# Tuning a minibinder against fumarate hydratase

The starting design is an 87-residue minibinder that rests its second and third helices against the target, fumarate hydratase.

Target sequence: MSAPDPYEPMFSALCREVGYCLHAKGQKKVIEALPKGLDAAVRAVFAAEGVDEPNAPGDVKRAVRECLKANLPAA

Starting design: SDEERAVELAVRGVASMSVKEFMKLYRRFMEAVETGNEEWIGGYAKRIARALKGEEYDLVVRELVSDAGRRILERVAERFLELKRAQ

The predicted pose of the binder on its target:
Amino acid sequence: MSAPDPYEPMFSALCREVGYCLHAKGQKKVIEALPKGLDAAVRAVFAAEGVDEPNAPGDVKRAVRECLKANLPAA
Amino acid sequence: SDEERAVELAVRGVASMSVKEFMKLYRRFMEAVETGNEEWIGGYAKRIARALKGEEYDLVVRELVSDAGRRILERVAERFLELKRAQ
């Protein structure tokens, strides 16, 4: 019996609501970035999708950030 | 037609993307269509339409998730790459 993935809802929301659908490798990198701060996690999302983060539109950056923030698993 | 209009609108929707970003999105959408991954099809359709509003957004999302979605994105890619070469 395996434990449920506490991050699955976050990545599902990121895909369904913002349109950033990450493979498992990209998800792992986002999770590894979370302890460094939410902005580091946002950069990891964009890197996983091949987006040059400095050139991403501000509204897109904000949408990704808010989606991650709203769907973080409880500590 | 709605399909033709969706192509024109979607090109506008992705115009700010780099070629690298667009081509990765393109490949992932096609993978989702090939495997029947409706969540990814829907998510990527919304990403393509993200810069659009109102009925234009709705039209593009609806057409991309339909049976015409693959054909639409193929045409979008052709026109997008044309635009990027002109820059």
């Amino acid at each position: 019996m395996s434990a449920p993935d506490p991050y699955e809802p976050m990545f599902s929301a990121l895909c369904r609501e913002v349109g950033y659908c990450l493979h498992a490798k990209g998800q792992k990198k986002v999770i590894e970035a979370l302890p460094k701060g939410l902005d580091a996690a946002v950069r990891a999302v964009f890197a996983a999708e091949g987006v040059d983060e400095p050139n991403a539109p501000g509204d897109v950056k904000r949408a990704v950030r808010e989606c991650l923030k709203a769907n973080l698993p409880a500590a | 037609s709605d399909e033709e209009r969706a192509v024109e609108l979607a090109v506008r929707g992705v115009a700010s993307m780099s070629v690298k970003e667009f081509m990765k999105l393109y490949r992932r959408f096609m993978e989702a269509v090939e495997t029947g991954n409706e969540e990814w099809i829907g998510g990527y359709a919304k990403r393509i339409a993200r810069a659009l509003k109102g009925e234009e957004y709705d039209l593009v999302v609806r057409e991309l998730v339909s049976d015409a979605g693959r054909r639409i994105l193929e045409r979008v890619a052709e026109r997008f790459l044309e635009l990027k070469r002109a820059q």

The binder's helix 3 lies along the target's C15 to H23, while helix 2 meets the target's A48 to V51. Four binder residues, K24, R28, Y44 and R47, converge on the target's acidic E49.

Nothing here is measured in a lab: all structures and outcomes are computed. Each mutant is built from, and compared with, the working design, meaning the best so far. Mutations are always in the binder.

## 1. Position 24, asparagine

Problem: K24, in helix 2, hydrogen-bonds to the target's A48 backbone and lies against E49. Is predicted binding preserved, improved, or reduced following K to N at position 24?

Solution: Preserved. Asparagine bonds to the target's E49 backbone instead, so lysine's charge seems dispensable. The working design keeps K24.

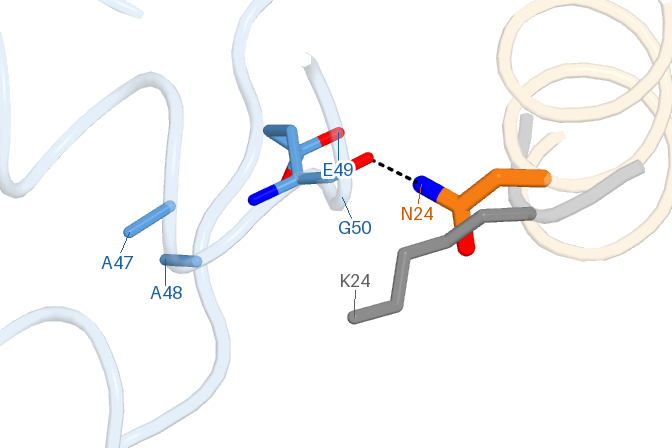
K to N at position 24, with the old side chain gray, the new one orange, and target residues A47 to G50 blue. Each close-up shows one of several predicted models, with close polar atoms joined by dashes; the text goes by what most predictions agree on, which may be fewer bonds.

## 2. Position 43, threonine

Problem: G43, in helix 3, just grazes the target's C15, G19 and C21. Should I expect G to T at position 43 to boost binding?

Solution: No, expect a steep decline. No reliable complex emerges, probably because the helix sits too close for a branched side chain.

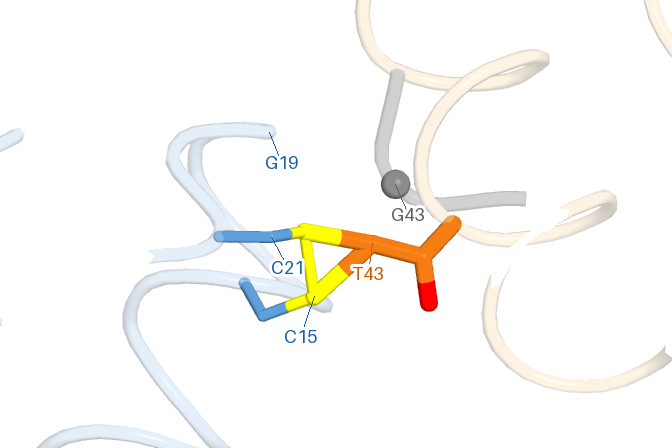
G to T at position 43, with target C15, G19 and C21.

## 3. Position 47, glutamine

Problem: R47, in helix 3, rests on the target's G19 and Y20 and forms a salt bridge with E49. Is predicted binding gained or reduced with R to Q at position 47?

Solution: Greatly reduced. The binder's placement becomes uncertain. Glutamine is polar but neutral, so the missing salt bridge may be responsible.

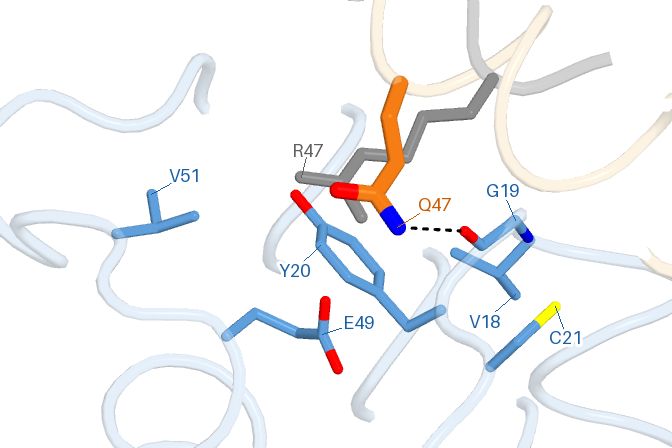
R to Q at position 47, with target G19, Y20 and E49.

## 4. Position 47, methionine

Problem: R47 provides both packing and charge. How does R to M at position 47 alter the way the binder recognises the target?

Solution: Predicted recognition worsens sharply, with no dependable fit. A long hydrophobic chain apparently cannot replace a charged one.

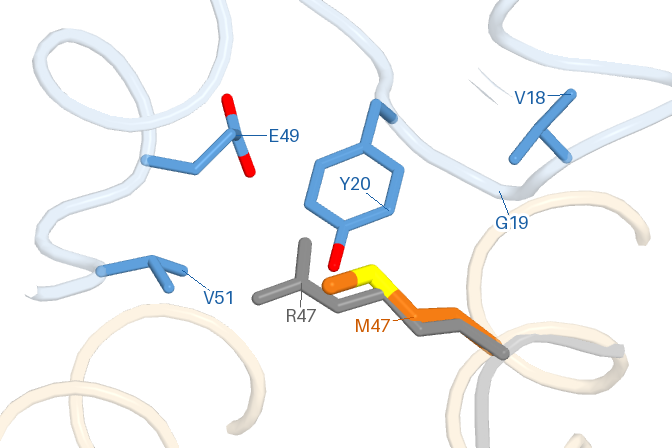
R to M at position 47, overlaid on the earlier pose, with target G19, Y20 and E49.

## 5. Position 28, alanine

Problem: R28, in helix 2, bonds to the target's C21 and A48 backbones and pairs with E49. What's the predicted effect of R to A at position 28 on binding?

Solution: Negative. The model cannot place this mutant confidently, likely because a methyl group supplies neither hydrogen bonds nor charge.

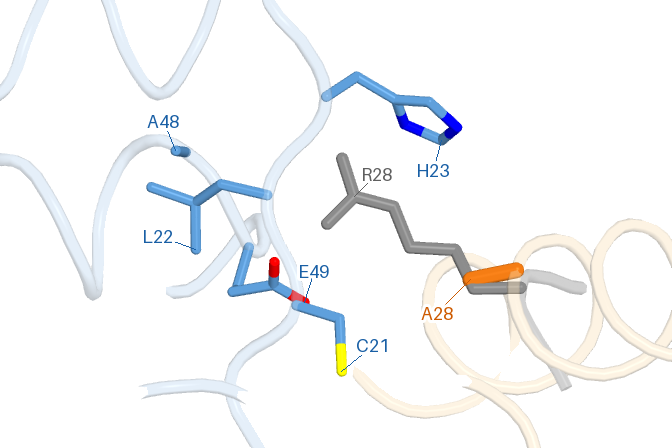
R to A at position 28, with target C21, A48 and E49.

## 6. Position 24, isoleucine

Problem: K24 still touches the target's A48 and E49. Is predicted binding preserved, improved, or reduced following K to I at position 24?

Solution: Improved, and I24 joins the working design. It loses the hydrogen bond but still lies against E49. Elsewhere, the binder's Y44 now touches the target's G19, and R47 bonds to the G19 backbone. A compact hydrophobic side chain may let the helices settle better.

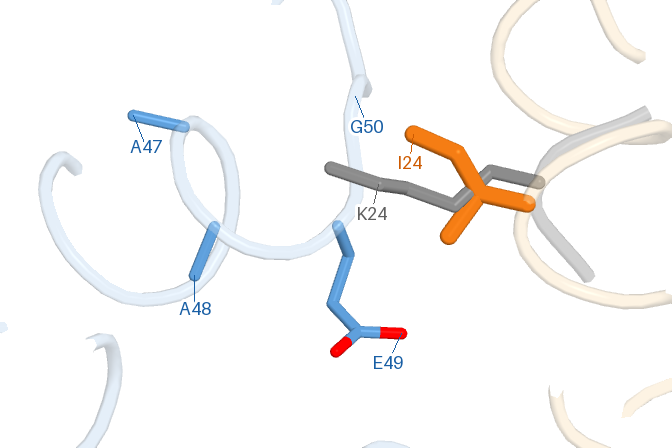
K to I at position 24, with target A48, E49 and G50.

## 7. Position 28, lysine

Problem: R28 links the target's C21, A48 and E49. Should I expect R to K at position 28 to boost binding?

Solution: Yes, a large boost is likely, and K28 is carried forward. Lysine keeps the C21 bond and E49 salt bridge, releases A48, and leans on the target's H23. Its smaller charged tip may fit this spot better.

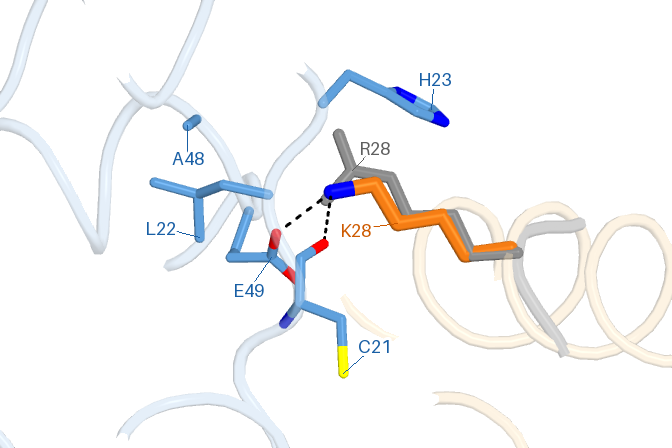
R to K at position 28, with target C21, H23 and E49.

## 8. Position 47, serine

Problem: R47 now bonds to the target's G19 backbone, besides contacting Y20 and E49. Is predicted binding gained or reduced with R to S at position 47?

Solution: Heavily reduced. No convincing arrangement appears, presumably because serine has neither the reach nor the charge.

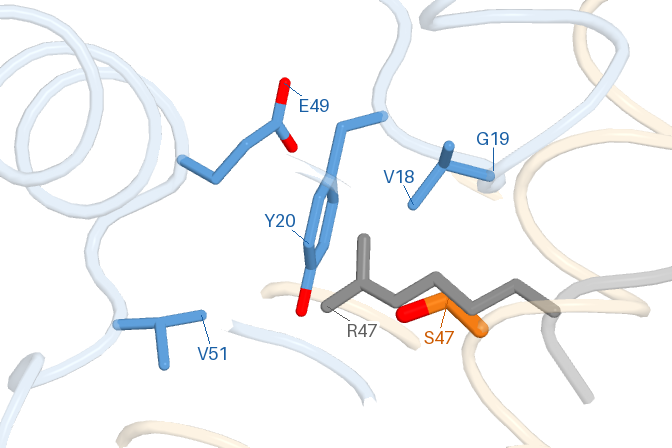
R to S at position 47, with target G19, Y20 and E49.

## 9. Position 40, leucine

Problem: W40, in helix 3, covers the target's C15, C21, L22 and H23. How does W to L at position 40 alter recognition?

Solution: Predicted recognition worsens greatly, and the docking becomes unreliable. Leucine is hydrophobic but probably too small to replace tryptophan's broad, flat face.

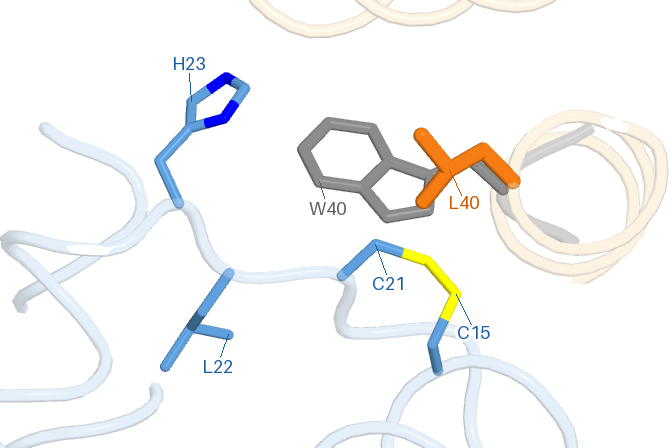
W to L at position 40, with target C15, C21, L22 and H23.

## 10. Position 50, proline

Problem: The binder's R50, in helix 3, rests against the target's V60. What's the predicted effect of R to P at position 50?

Solution: Negative, strongly so. Proline makes no lasting contact. The binder's K20, E39 and Y44 also lose contacts with the target's G50, S12 and E49, respectively. Such scattered losses suggest that proline, which lacks a backbone NH, distorts the helix.

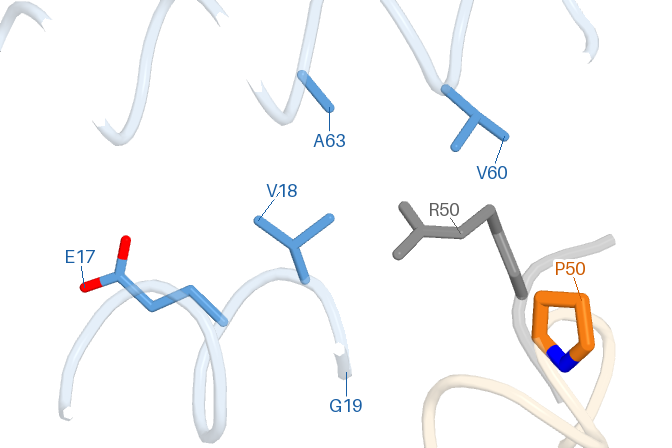
R to P at position 50, with target V18, G19 and V60.

## 11. Position 31, leucine

Problem: In the working design, E31 of helix 2 hydrogen-bonds to the target's H23. Is predicted binding preserved, improved, or reduced following E to L at position 31?

Solution: Reduced. Leucine finds no steady partner, and the binder's K28 also slips off H23. That histidine seems to favor a polar neighbour here.

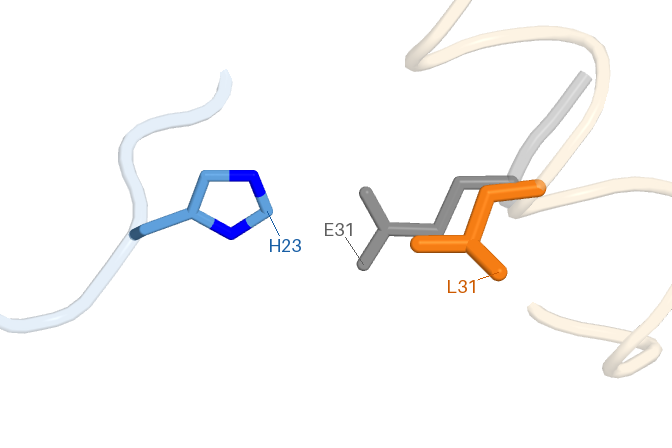
E to L at position 31, with target H23.

## 12. Position 43, phenylalanine

Problem: G43 now brushes the target's C15, R16 and G19. Should I expect G to F at position 43 to boost binding?

Solution: No, expect a severe decline, with no trustworthy complex. As with threonine, there seems to be no room for the side chain.

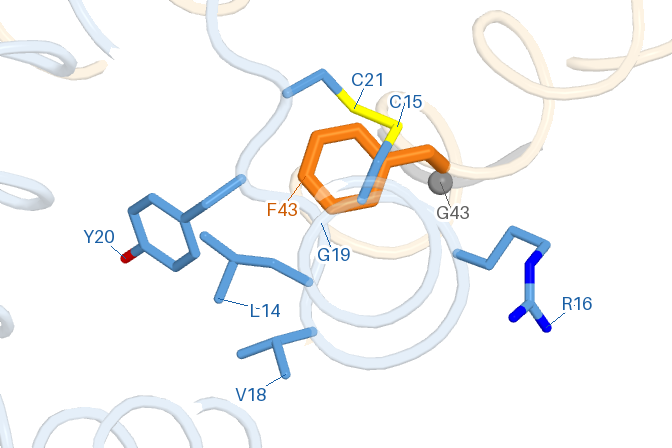
G to F at position 43, overlaid on the earlier pose, with target C15, R16 and G19.

## 13. Position 40, tyrosine

Problem: W40 spans the target's C15 and C21 to H23. Is predicted binding gained or reduced with W to Y at position 40?

Solution: Much reduced. Tyrosine still touches C15, C21 and H23, and bonds to the L22 backbone. However, the binder's E31 and R47 lose their bonds to the target's H23 and G19, and E39 stops packing against S12. The smaller ring may shift how the binder sits.

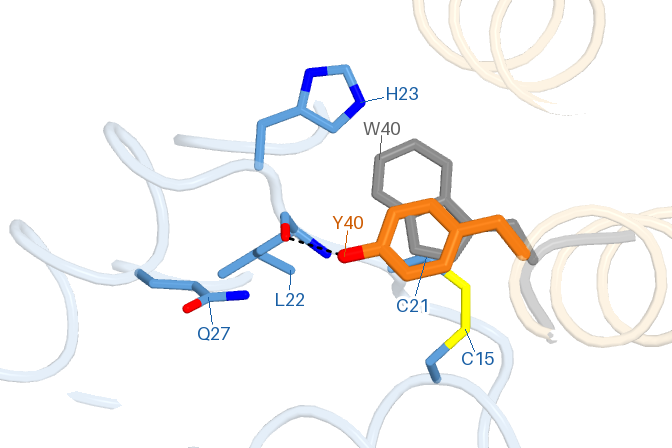
W to Y at position 40, with target C15, C21, L22 and H23.

## 14. Position 44, phenylalanine

Problem: Y44, in helix 3, touches the target's G19 and C21 and hydrogen-bonds to the C21 backbone and E49. How does Y to F at position 44 alter recognition?

Solution: Predicted recognition improves, and F44 enters the working design. Only the packing against C21 remains, so the contacts don't explain the gain. Perhaps the hydroxyl costs more to bury than its bonds repay.

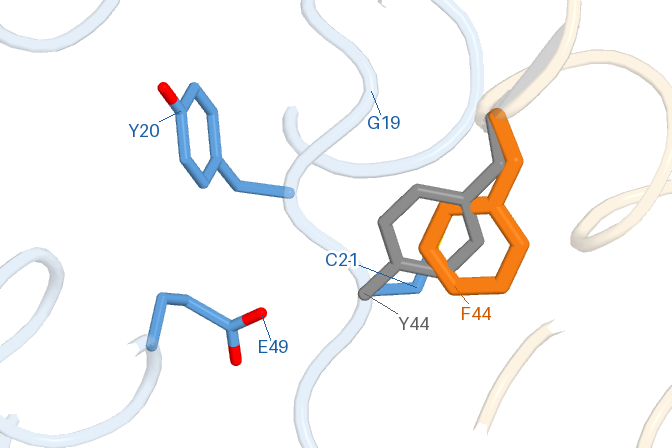
Y to F at position 44, with target G19, C21 and E49.

## 15. Position 47, lysine

Problem: R47 holds the target's G19, Y20 and E49. What's the predicted effect of R to K at position 47?

Solution: Negative. Lysine retains the packing and salt bridge but loses the G19 backbone bond. The drop is milder than with the neutral replacements, suggesting that charge matters most and arginine's branched tip adds to it.

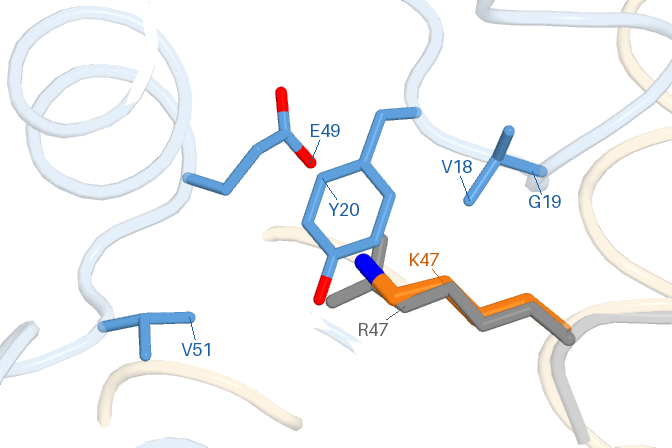
R to K at position 47, with target G19, Y20 and E49.

## 16. Position 24, tyrosine

Problem: I24 lies against the target's E49. Is predicted binding preserved, improved, or reduced following I to Y at position 24?

Solution: Sharply reduced, leaving the binder without a credible placement. Lysine, asparagine and isoleucine all fit here, so the ring is probably too bulky.

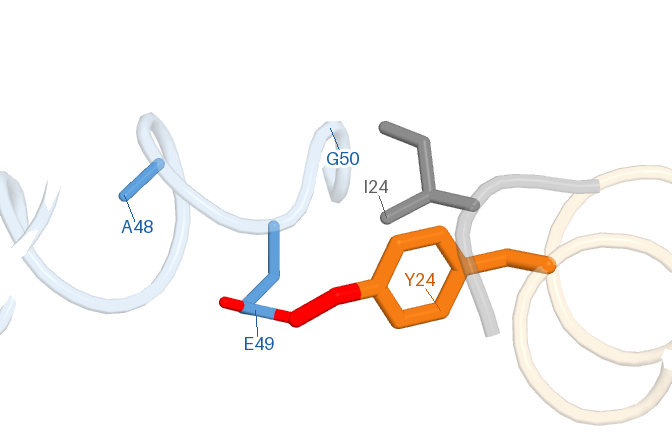
I to Y at position 24, with target A48, E49 and G50.

## 17. Position 28, arginine

Problem: K28 contacts the target's C21, H23 and E49. Should I expect K to R at position 28 to boost binding?

Solution: No, expect a large decline. Arginine keeps those contacts, touches L22 and adds a bond to H23. Yet the binder's R47 loses its bond to the target's G19, and E39 its packing against S12. The larger tip may gain locally while unseating helix 3.

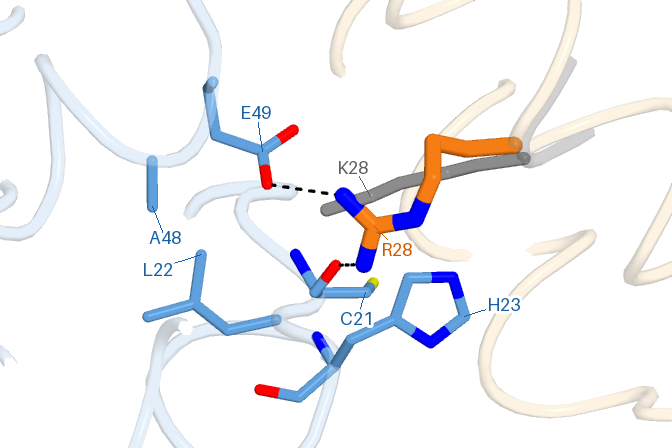
K to R at position 28, with target C21, L22, H23 and E49.

## What this target wants

The best design carries three mutations: K to I at position 24, R to K at position 28, and Y to F at position 44. Its modelled interface is confident, and its predicted binding is far better than the starting design's.

Final design: SDEERAVELAVRGVASMSVKEFMILYRKFMEAVETGNEEWIGGFAKRIARALKGEEYDLVVRELVSDAGRRILERVAERFLELKRAQ

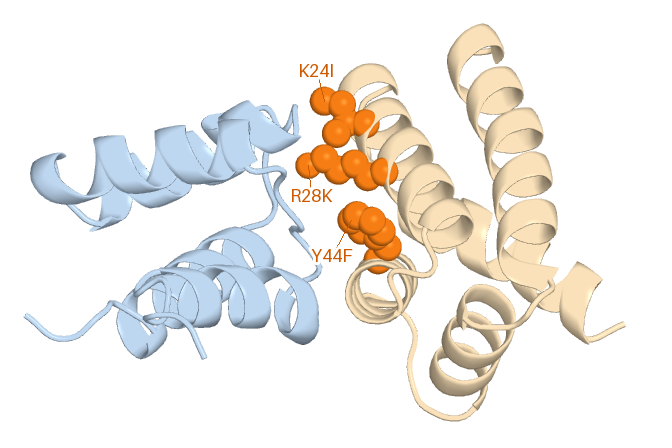
The final complex, with the target pale blue, the binder pale orange, and the changed side chains as orange spheres.

The predictions favor two positive binder residues beside the target's E49: lysine at position 28 and arginine at 47, each also bonding to the backbone of the target's G19 to H23 loop. Against that loop, they favor tryptophan at binder position 40, phenylalanine at 44 and glycine at 43. Compact, hydrophobic isoleucine suits position 24, and glutamate at 31 gives the target's H23 a polar partner.

They argue against neutral residues at binder positions 28 and 47, swapping lysine and arginine at either, smaller side chains at 40, added bulk at 43, a large ring at 24, leucine at 31 and proline at 50.